Engineer: The target is a bacterial UDP-N-acetylglucosamine pyrophosphorylase, possibly just one domain of it, and the binder is a nanobody.

Target sequence: MYDNLKCKTLFNLDETIAKDIFNDVTFPWEVLPKIKDFIIELGKTLSLEEYSHPQEDIWIAKSATIAANASINGPCIIGKKTEVRPGAFIRGNAIVGEYCVVGNSTELKNVILFNNVQVPHYNYVGDSILGYKSHMGAGSITSNVKSDKSNVTIRYEGDLIETGLKKMGAILGNYVEVGCNSVMNPGTIIGSNTNVYPLSMIRGYIPKGSIYKKQGDIVEKRAD

Starting nanobody: QVQLQESGGGLVQPGGSLRLSCAASGSISSNTFMGWYRQVPGKERELVATILSDGSTYFADSARGRFTISRGNAKNTVYLQMNNLKPEDTAVYYCWSVPAYNYADDTWGQGTQVTVSS

Predicted starting complex, target first:
């Protein structure tokens, strides 16, 4: 039953402070509507020895580095040792893990970034979940609304899976590398250990351990 | 190092008002939060209200509508005006400050007791 799309298959749940949002769901897109309220629940458990709590809906680890001109709106949690660089724009409903990079002119909205995720340059990440150590190359974005405004579907091995969501960007497994200036269409799911060439247009499911060269040209990575 | 000194705590009847003051000594950088937390014995400290250098204010749900927060003329003093006080507002109130660019540099006052009882 779509095992490659399940949370326990896609993610290393020990590499996120948000582990418990996944307890009552099978598929990762099911958590996207829950992120806002979950930030409040999780934030109340965080130690004021380790986290600053400057606003009711914002928790920022004391060990994080926040650039003077970054803009941070709640609800939001920013994890330990994460860098939020000049010009970053966190619009809200964002859970940013530990050791992440949220870079120059990167915009986040309604996201979960697992630990060690890098979105370092001119990225848009909306209604998306980025797994452990995934990386979006400069200028790559998650498109999160279909042109006809219909609910997002996931193209998986000949099937169209209904999400029930009008907004959904991308879901990246662990160690995914998305090449610069690539566009992930709504409902993109990329399995762990997959590399995507620069300037790619991506739609649907990309199997784990793949190289995505272009639409219709996906090859298996060699185990060297 | 910034040092914070609270004043204005005390005993008040339900429905009464108190005004807490927090004076900062030392240099306060631009883009700094100042504000108030409170702690009931046996519970964690909880946010009450904060004010940023640009005058923006933020309130916990429990305080919204009953409390106001403001800065003094020199911006080194912050006031918490507490109106329509209830017994559940009884707590130690701590002044708190942090630069928005370096959340590791937070500073806490010693706390002032507020007791709301008949």
């Amino acid at each position: 039953m779509y095992d490659n799309l399940k949370c326990k298959t896609l993610f290393n749940l020990d590499e996120t402070i948000a582990k418990d949002i996944f307890n009552d769901v099978t598929f990762p897109w099911e958590v996207l509507p829950k992120i806002k309220d979950f930030i409040i629940e999780l934030g109340k458990t965080l130690s004021l020895e380790e986290y600053s709590h400057p606003q009711e809906d914002i928790w920022i680890a004391k060990s994080a580095t926040i650039a003077a001109n970054a803009s941070i709106n709640g609800p939001c949690i920013i994890g330990k040792k994460t860098e939020v660089r000049p010009g970053a724009f966190i619009r809200g409903n964002a859970i940013v893990g530990e050791y992440c990079v949220v870079g120059n002119s990167t915009e986040l909205k309604n996201v979960i970034l697992f630990n060690n995720v890098q979105v370092p340059h001119y990225n848009y990440v909306g209604d998306s979940i980025l797994g452990y150590k995934s990386h979006m190359g400069a200028g790559s974005i998650t498109s999160n609304v279909k042109s006809d405004k219909s609910n997002v579907t996931i193209r998986y091995e000949g099937d169209l899976i209904e999400t029930g969501l009008k907004k959904m960007g991308a879901i990246l497994g662990n160690y995914v590398e998305v090449g610069c200036n690539s566009v992930m269409n709504p409902g993109t799911i990329i399995g762990s250990n997959t590399n995507v060439y620069p300037l790619s247009m991506i739609r649907g499911y990309i199997p784990k351990g793949s190289i995505y060269k272009k639409q219709g040209d996906i090859v298996e990575k060699r185990a060297d | 190092q910034v040092q914070l000194q609270e004043s204005g705590g005390g005993l008040v009847q339900p429905g009464g008002s108190l005004r807490l003051s927090c004076a900062a000594s030392g240099s306060i950088s631009s883009n700094t939060f100042m504000g108030w937390y409170r702690q009931v014995p046996g519970k964690e400290r909880e946010l009450v209200a904060t004010i940023l250098s640009d005058g923006s204010t933020y309130f916990a749900d429990s305080a919204r509508g009953r409390f106001t927060i403001s800065r003094g003329n020199a911006k080194n003093t912050v006031y918490l005006q507490m109106n329509n006080l209830k017994p559940e507002d009884t707590a130690v109130y701590y002044c708190w400050s942090v630069p928005a660019y370096n959340y590791a540099d937070d500073t806490w006052g010693q706390g002032t007791q507020v007791t709301v009882s008949s």

Where is the site?

Analyst: Mostly on loops: the target's L48, the stretch from S52 to E56, K62 and I66, plus I60 in a strand. Numbering is sequential along each chain, with no antibody scheme. All structures here are models, and their binding effects are computed rather than measured. Each design is compared with the reference, the best design so far.

Engineer: What consequence do you predict for the binder substitution T50V?

Analyst: Probably much weaker engagement. T50, in CDR2, hydrogen bonds to the backbone of the target's P54, while the valine design has no reliable pose. Valine is similar in shape but lacks the hydroxyl, which suggests that the hydrogen bond matters.

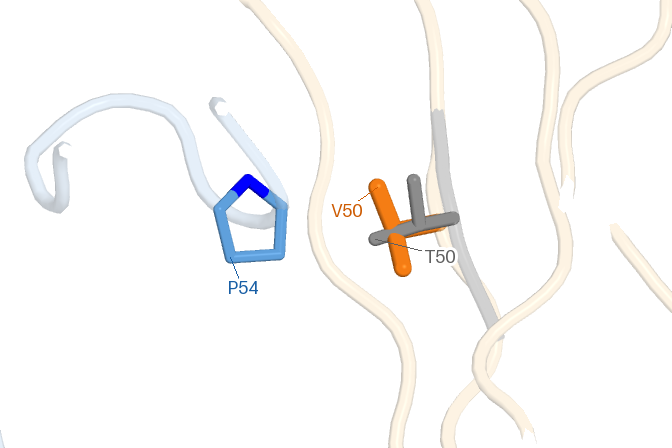
T50V beside the target's P54, overlaid on the earlier pose, with the old side chain gray, the new one orange and target residues blue. Only one of the repeated predictions is pictured each time, with dashes for its possible hydrogen bonds; the discussion ignores those that don't recur across predictions.

Engineer: With Y101G, would the binder hold on more firmly?

Analyst: Yes, far more firmly by prediction, and this design becomes the reference. In CDR3, tyrosine rests against the target's A68, whereas glycine only grazes the target's I66. The contacts don't explain the gain, though the loop may settle more easily without the ring.

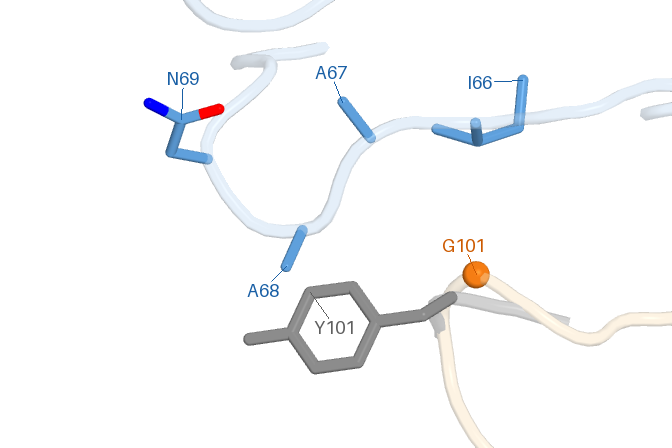
Y101G with the target's I66, A67, A68 and N69.

Engineer: How would you describe the impact of G101L?

Analyst: Strongly negative, most likely. Glycine's light touch on the target's I66 gives way to an uncertain binding position. A branched, hydrophobic side chain may fit poorly here, so glycine stays.

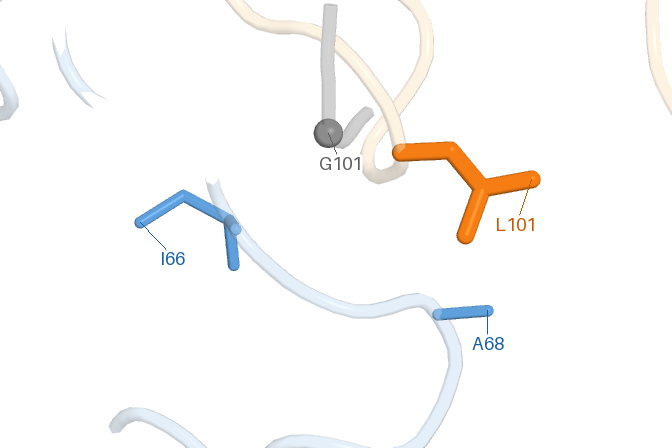
G101L with the target's I66 and A68.

Engineer: Is Y103R a neutral change?

Analyst: No, it's predicted to be very detrimental. Y103, in CDR3, lies against the target's S52, P54, I60 and I66, and with arginine no dependable pose emerges. That largely nonpolar patch plausibly suits a ring better than a flexible, charged chain.

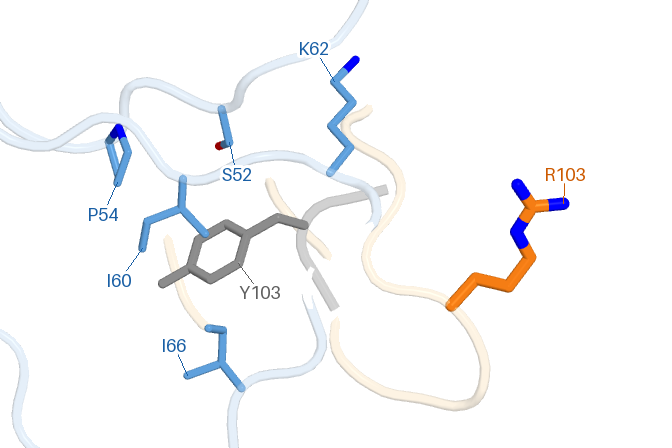
Y103R, overlaid on the earlier pose, with the target's S52, P54, I60, K62 and I66.

Engineer: What should F59K do to engagement?

Analyst: Probably little, so the reference stands. Both phenylalanine and lysine at this CDR2 position only brush the target's E56. Lysine's charge complements glutamate, but no salt bridge appears.

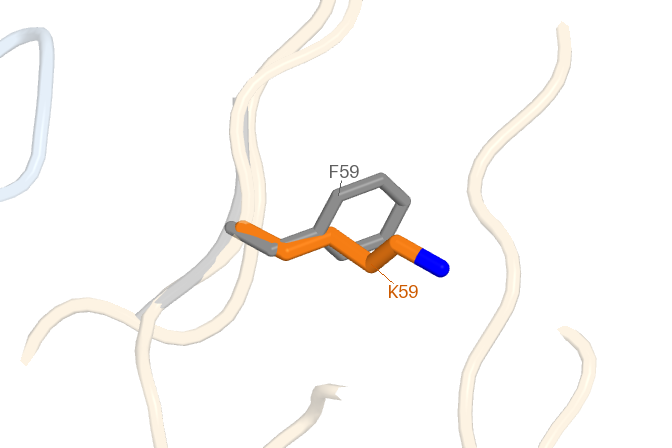
F59K, with no target residue near enough to draw.

Engineer: Would F59R give a firmer hold?

Analyst: No, the expected hold is about the same, and phenylalanine stays. Arginine likewise makes only marginal contact with the target's E56. This position seems too peripheral for a positive charge to help.

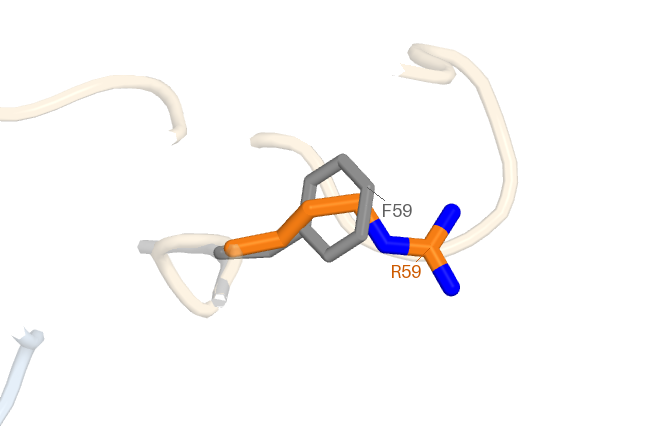
F59R, with no target residue in drawing range.

Engineer: What impact does F33H have?

Analyst: A large negative one, most likely. F33, in CDR1, sits against the target's P54 and Q55. Histidine loses Q55 and scarcely reaches P54, so its smaller, more polar ring appears to cover this loop poorly.

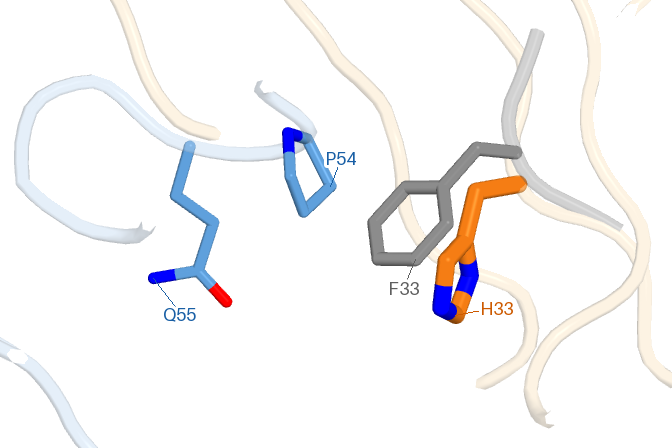
F33H with the target's P54 and Q55.

Engineer: Is Y103V neutral for binding?

Analyst: No, the prediction is much worse. Tyrosine's packing across the target's S52, P54, I60 and I66 is replaced by no trustworthy pose. Valine is nonpolar but presumably too short to span the patch.

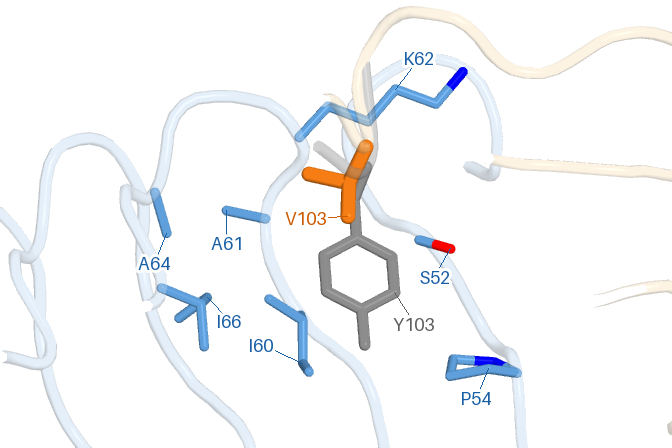
Y103V, overlaid on the earlier pose, with the target's S52, P54, I60, A61, K62, A64 and I66.

Engineer: What is your prediction for F33I?

Analyst: Probably weaker engagement. Where phenylalanine covers the target's P54 and Q55, isoleucine just skims P54. Hydrophobicity alone seems insufficient, as a branched chain lacks the flat face that rings offer to proline.

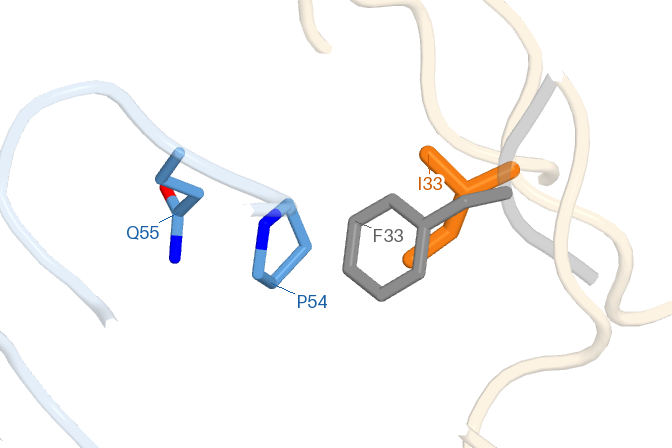
F33I with the target's P54 and Q55.

Engineer: Would the binder grip more firmly with F33Y?

Analyst: Yes, more firmly in the prediction, making this the new reference, with G101 retained. Tyrosine keeps the packing on the target's P54 and Q55 and adds a hydrogen bond to Q55, a likely benefit of its hydroxyl. The binder's D61 also no longer lies close to the like-charged E56 of the target, which may contribute.

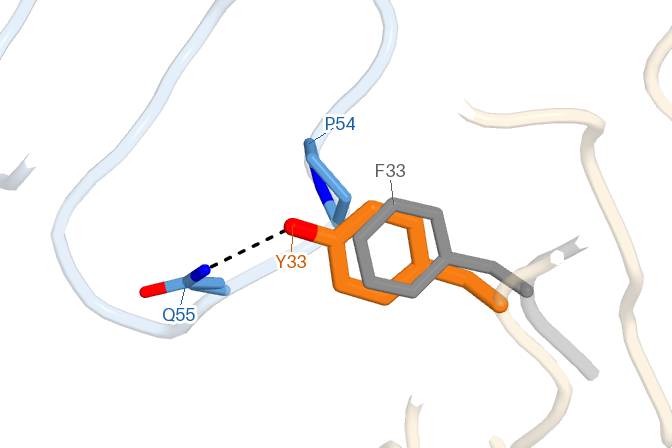
F33Y with the target's P54 and Q55.

Engineer: How would you rate the impact of Y103W?

Analyst: Negative, most likely. Tryptophan keeps the target's S52, P54 and I60 but loses I66. Elsewhere, the binder's A104 leaves the target's K62, and the binder's D61 again approaches the target's E56. The bigger ring may shift the fit, and new packing between the binder's W108 and the target's L48 apparently doesn't compensate.

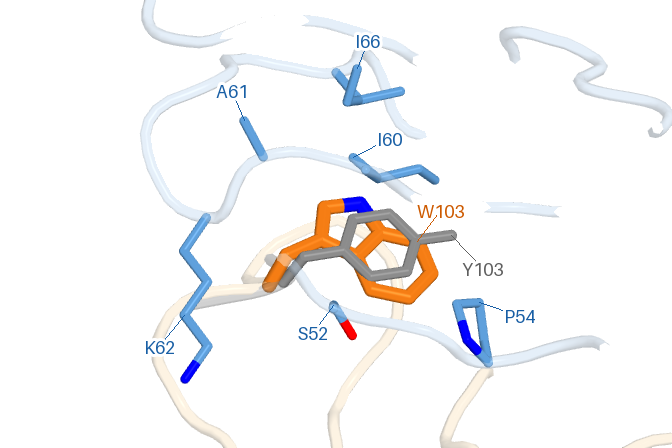
Y103W with the target's S52, P54, I60, A61, K62 and I66.

Engineer: Does Y58E count as neutral?

Analyst: No, it's expected to be highly detrimental. Y58, in CDR2, leans on the target's Q55, and the glutamate design finds no convincing pose. It removes a ring and brings negative charge toward the loop bearing the target's E56, and either could be responsible.

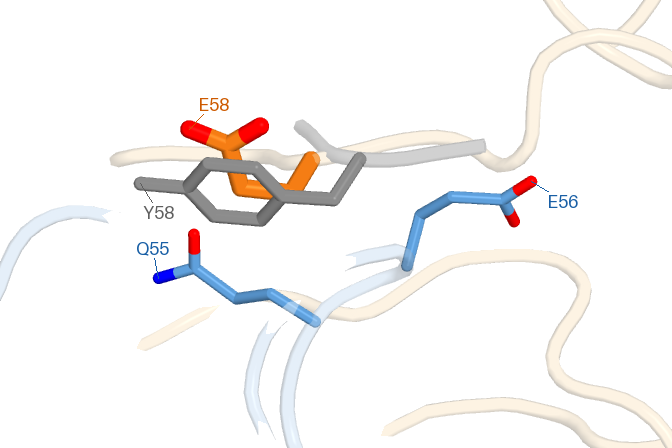
Y58E with the target's Q55 and E56.

Engineer: What consequence would D105S have?

Analyst: Probably no real change in engagement, and it isn't kept. Neither aspartate nor serine at this CDR3 position makes lasting contact with the target, so the charge seems dispensable.

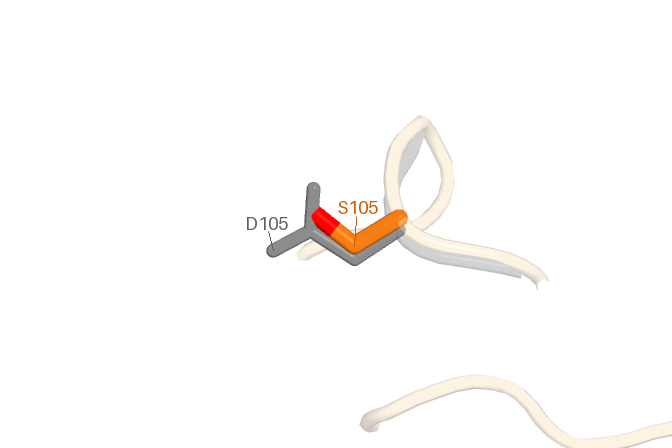
D105S, with no target residue close enough to show.

Engineer: Would A104S tighten the hold?

Analyst: No, the modelled hold is about as firm as before, so alanine remains. Both small side chains nestle against the target's K62 from CDR3, and serine's hydroxyl gains no hydrogen bond to the target.

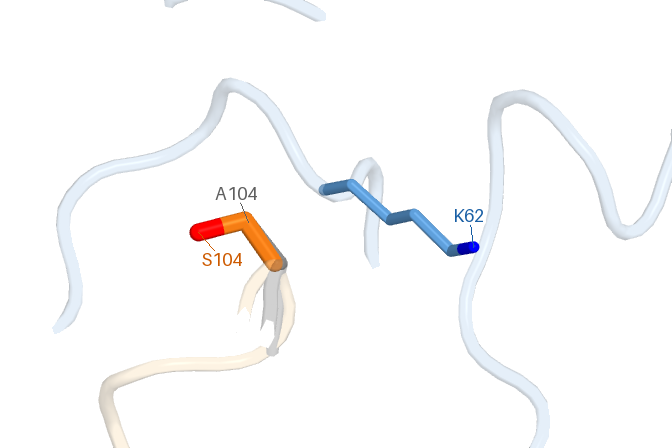
A104S with the target's K62.

Engineer: What is the impact of Y103R now that the reference carries Y33?

Analyst: Strongly negative again, most likely. Tyrosine's contacts with the target's S52, P54, I60 and I66 once more give way to an unresolved pose. The gain in CDR1 doesn't appear to make that ring expendable.

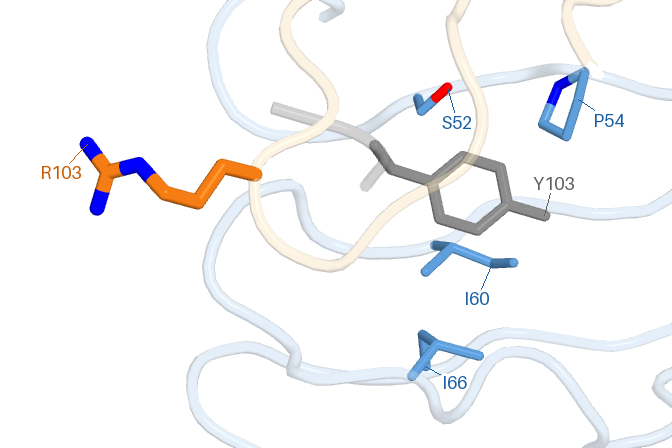
Y103R, overlaid on the earlier pose, with the target's S52, P54, I60 and I66.

Engineer: Is G101R a neutral substitution?

Analyst: Yes, roughly neutral by prediction, so glycine stays. In place of a faint contact with the target's I66, arginine lies against the target's A68 and hydrogen bonds to its backbone. Size alone therefore can't explain why tyrosine and leucine fare poorly. Perhaps arginine's flexibility and hydrogen bond offset the cost of its bulk.

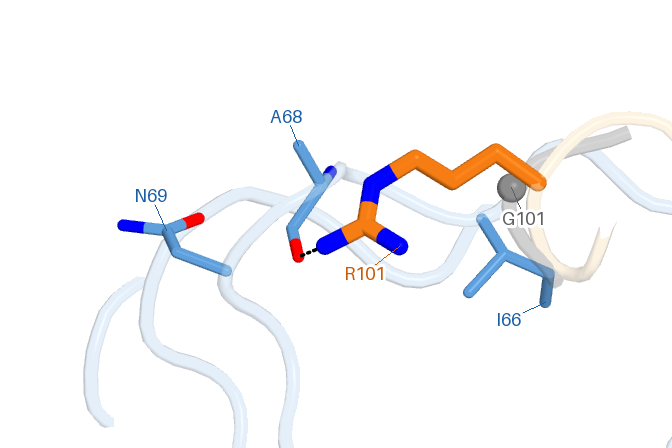
G101R with the target's I66, A68 and N69.

Engineer: Which design is best overall?

Analyst: The one carrying Y101G and F33Y. It has a confidently modelled interface and is predicted to bind far better than the start.

Final sequence: QVQLQESGGGLVQPGGSLRLSCAASGSISSNTYMGWYRQVPGKERELVATILSDGSTYFADSARGRFTISRGNAKNTVYLQMNNLKPEDTAVYYCWSVPAGNYADDTWGQGTQVTVSS

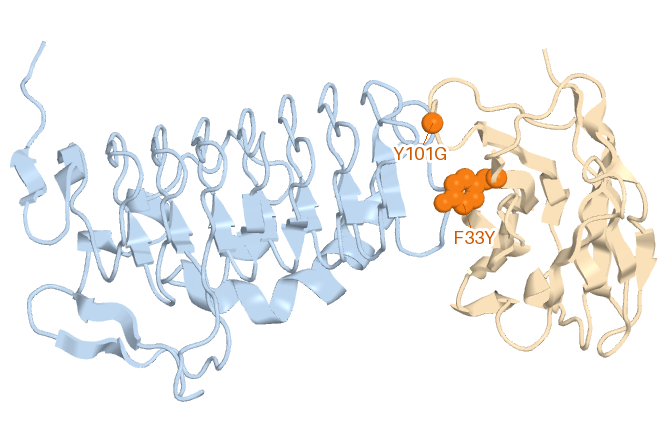
The final complex, with the target pale blue, the binder pale orange and side chains that differ from the start as orange spheres.

Engineer: So what does this target want from a binder?

Analyst: The predictions favor aromatic rings and well-placed hydroxyls around the target's P54 and Q55. On the binder, that means Y33 to pack on both and hydrogen bond to Q55, T50 to bond to the P54 backbone, and Y58 against Q55. Y103 spans the target's S52, P54, I60 and I66 better than any replacement tried. Binder position 101 favors glycine, with arginine about equal, while 59, 104 and 105 tolerate the substitutions tried.

Other modelled contacts go untested by substitution. The binder's Y37 packs on the target's L48 and bonds to the H53 backbone, its L47 lies along the target's H53, Q55 and E56, and its W96 meets the target's P54. The binder's R64 and D106 form salt bridges with the target's E56 and K62, respectively.

The predictions argue against removing the hydroxyl at binder position 50, and against histidine or isoleucine at 33, glutamate at 58, tyrosine or leucine at 101, and arginine, valine or tryptophan at 103.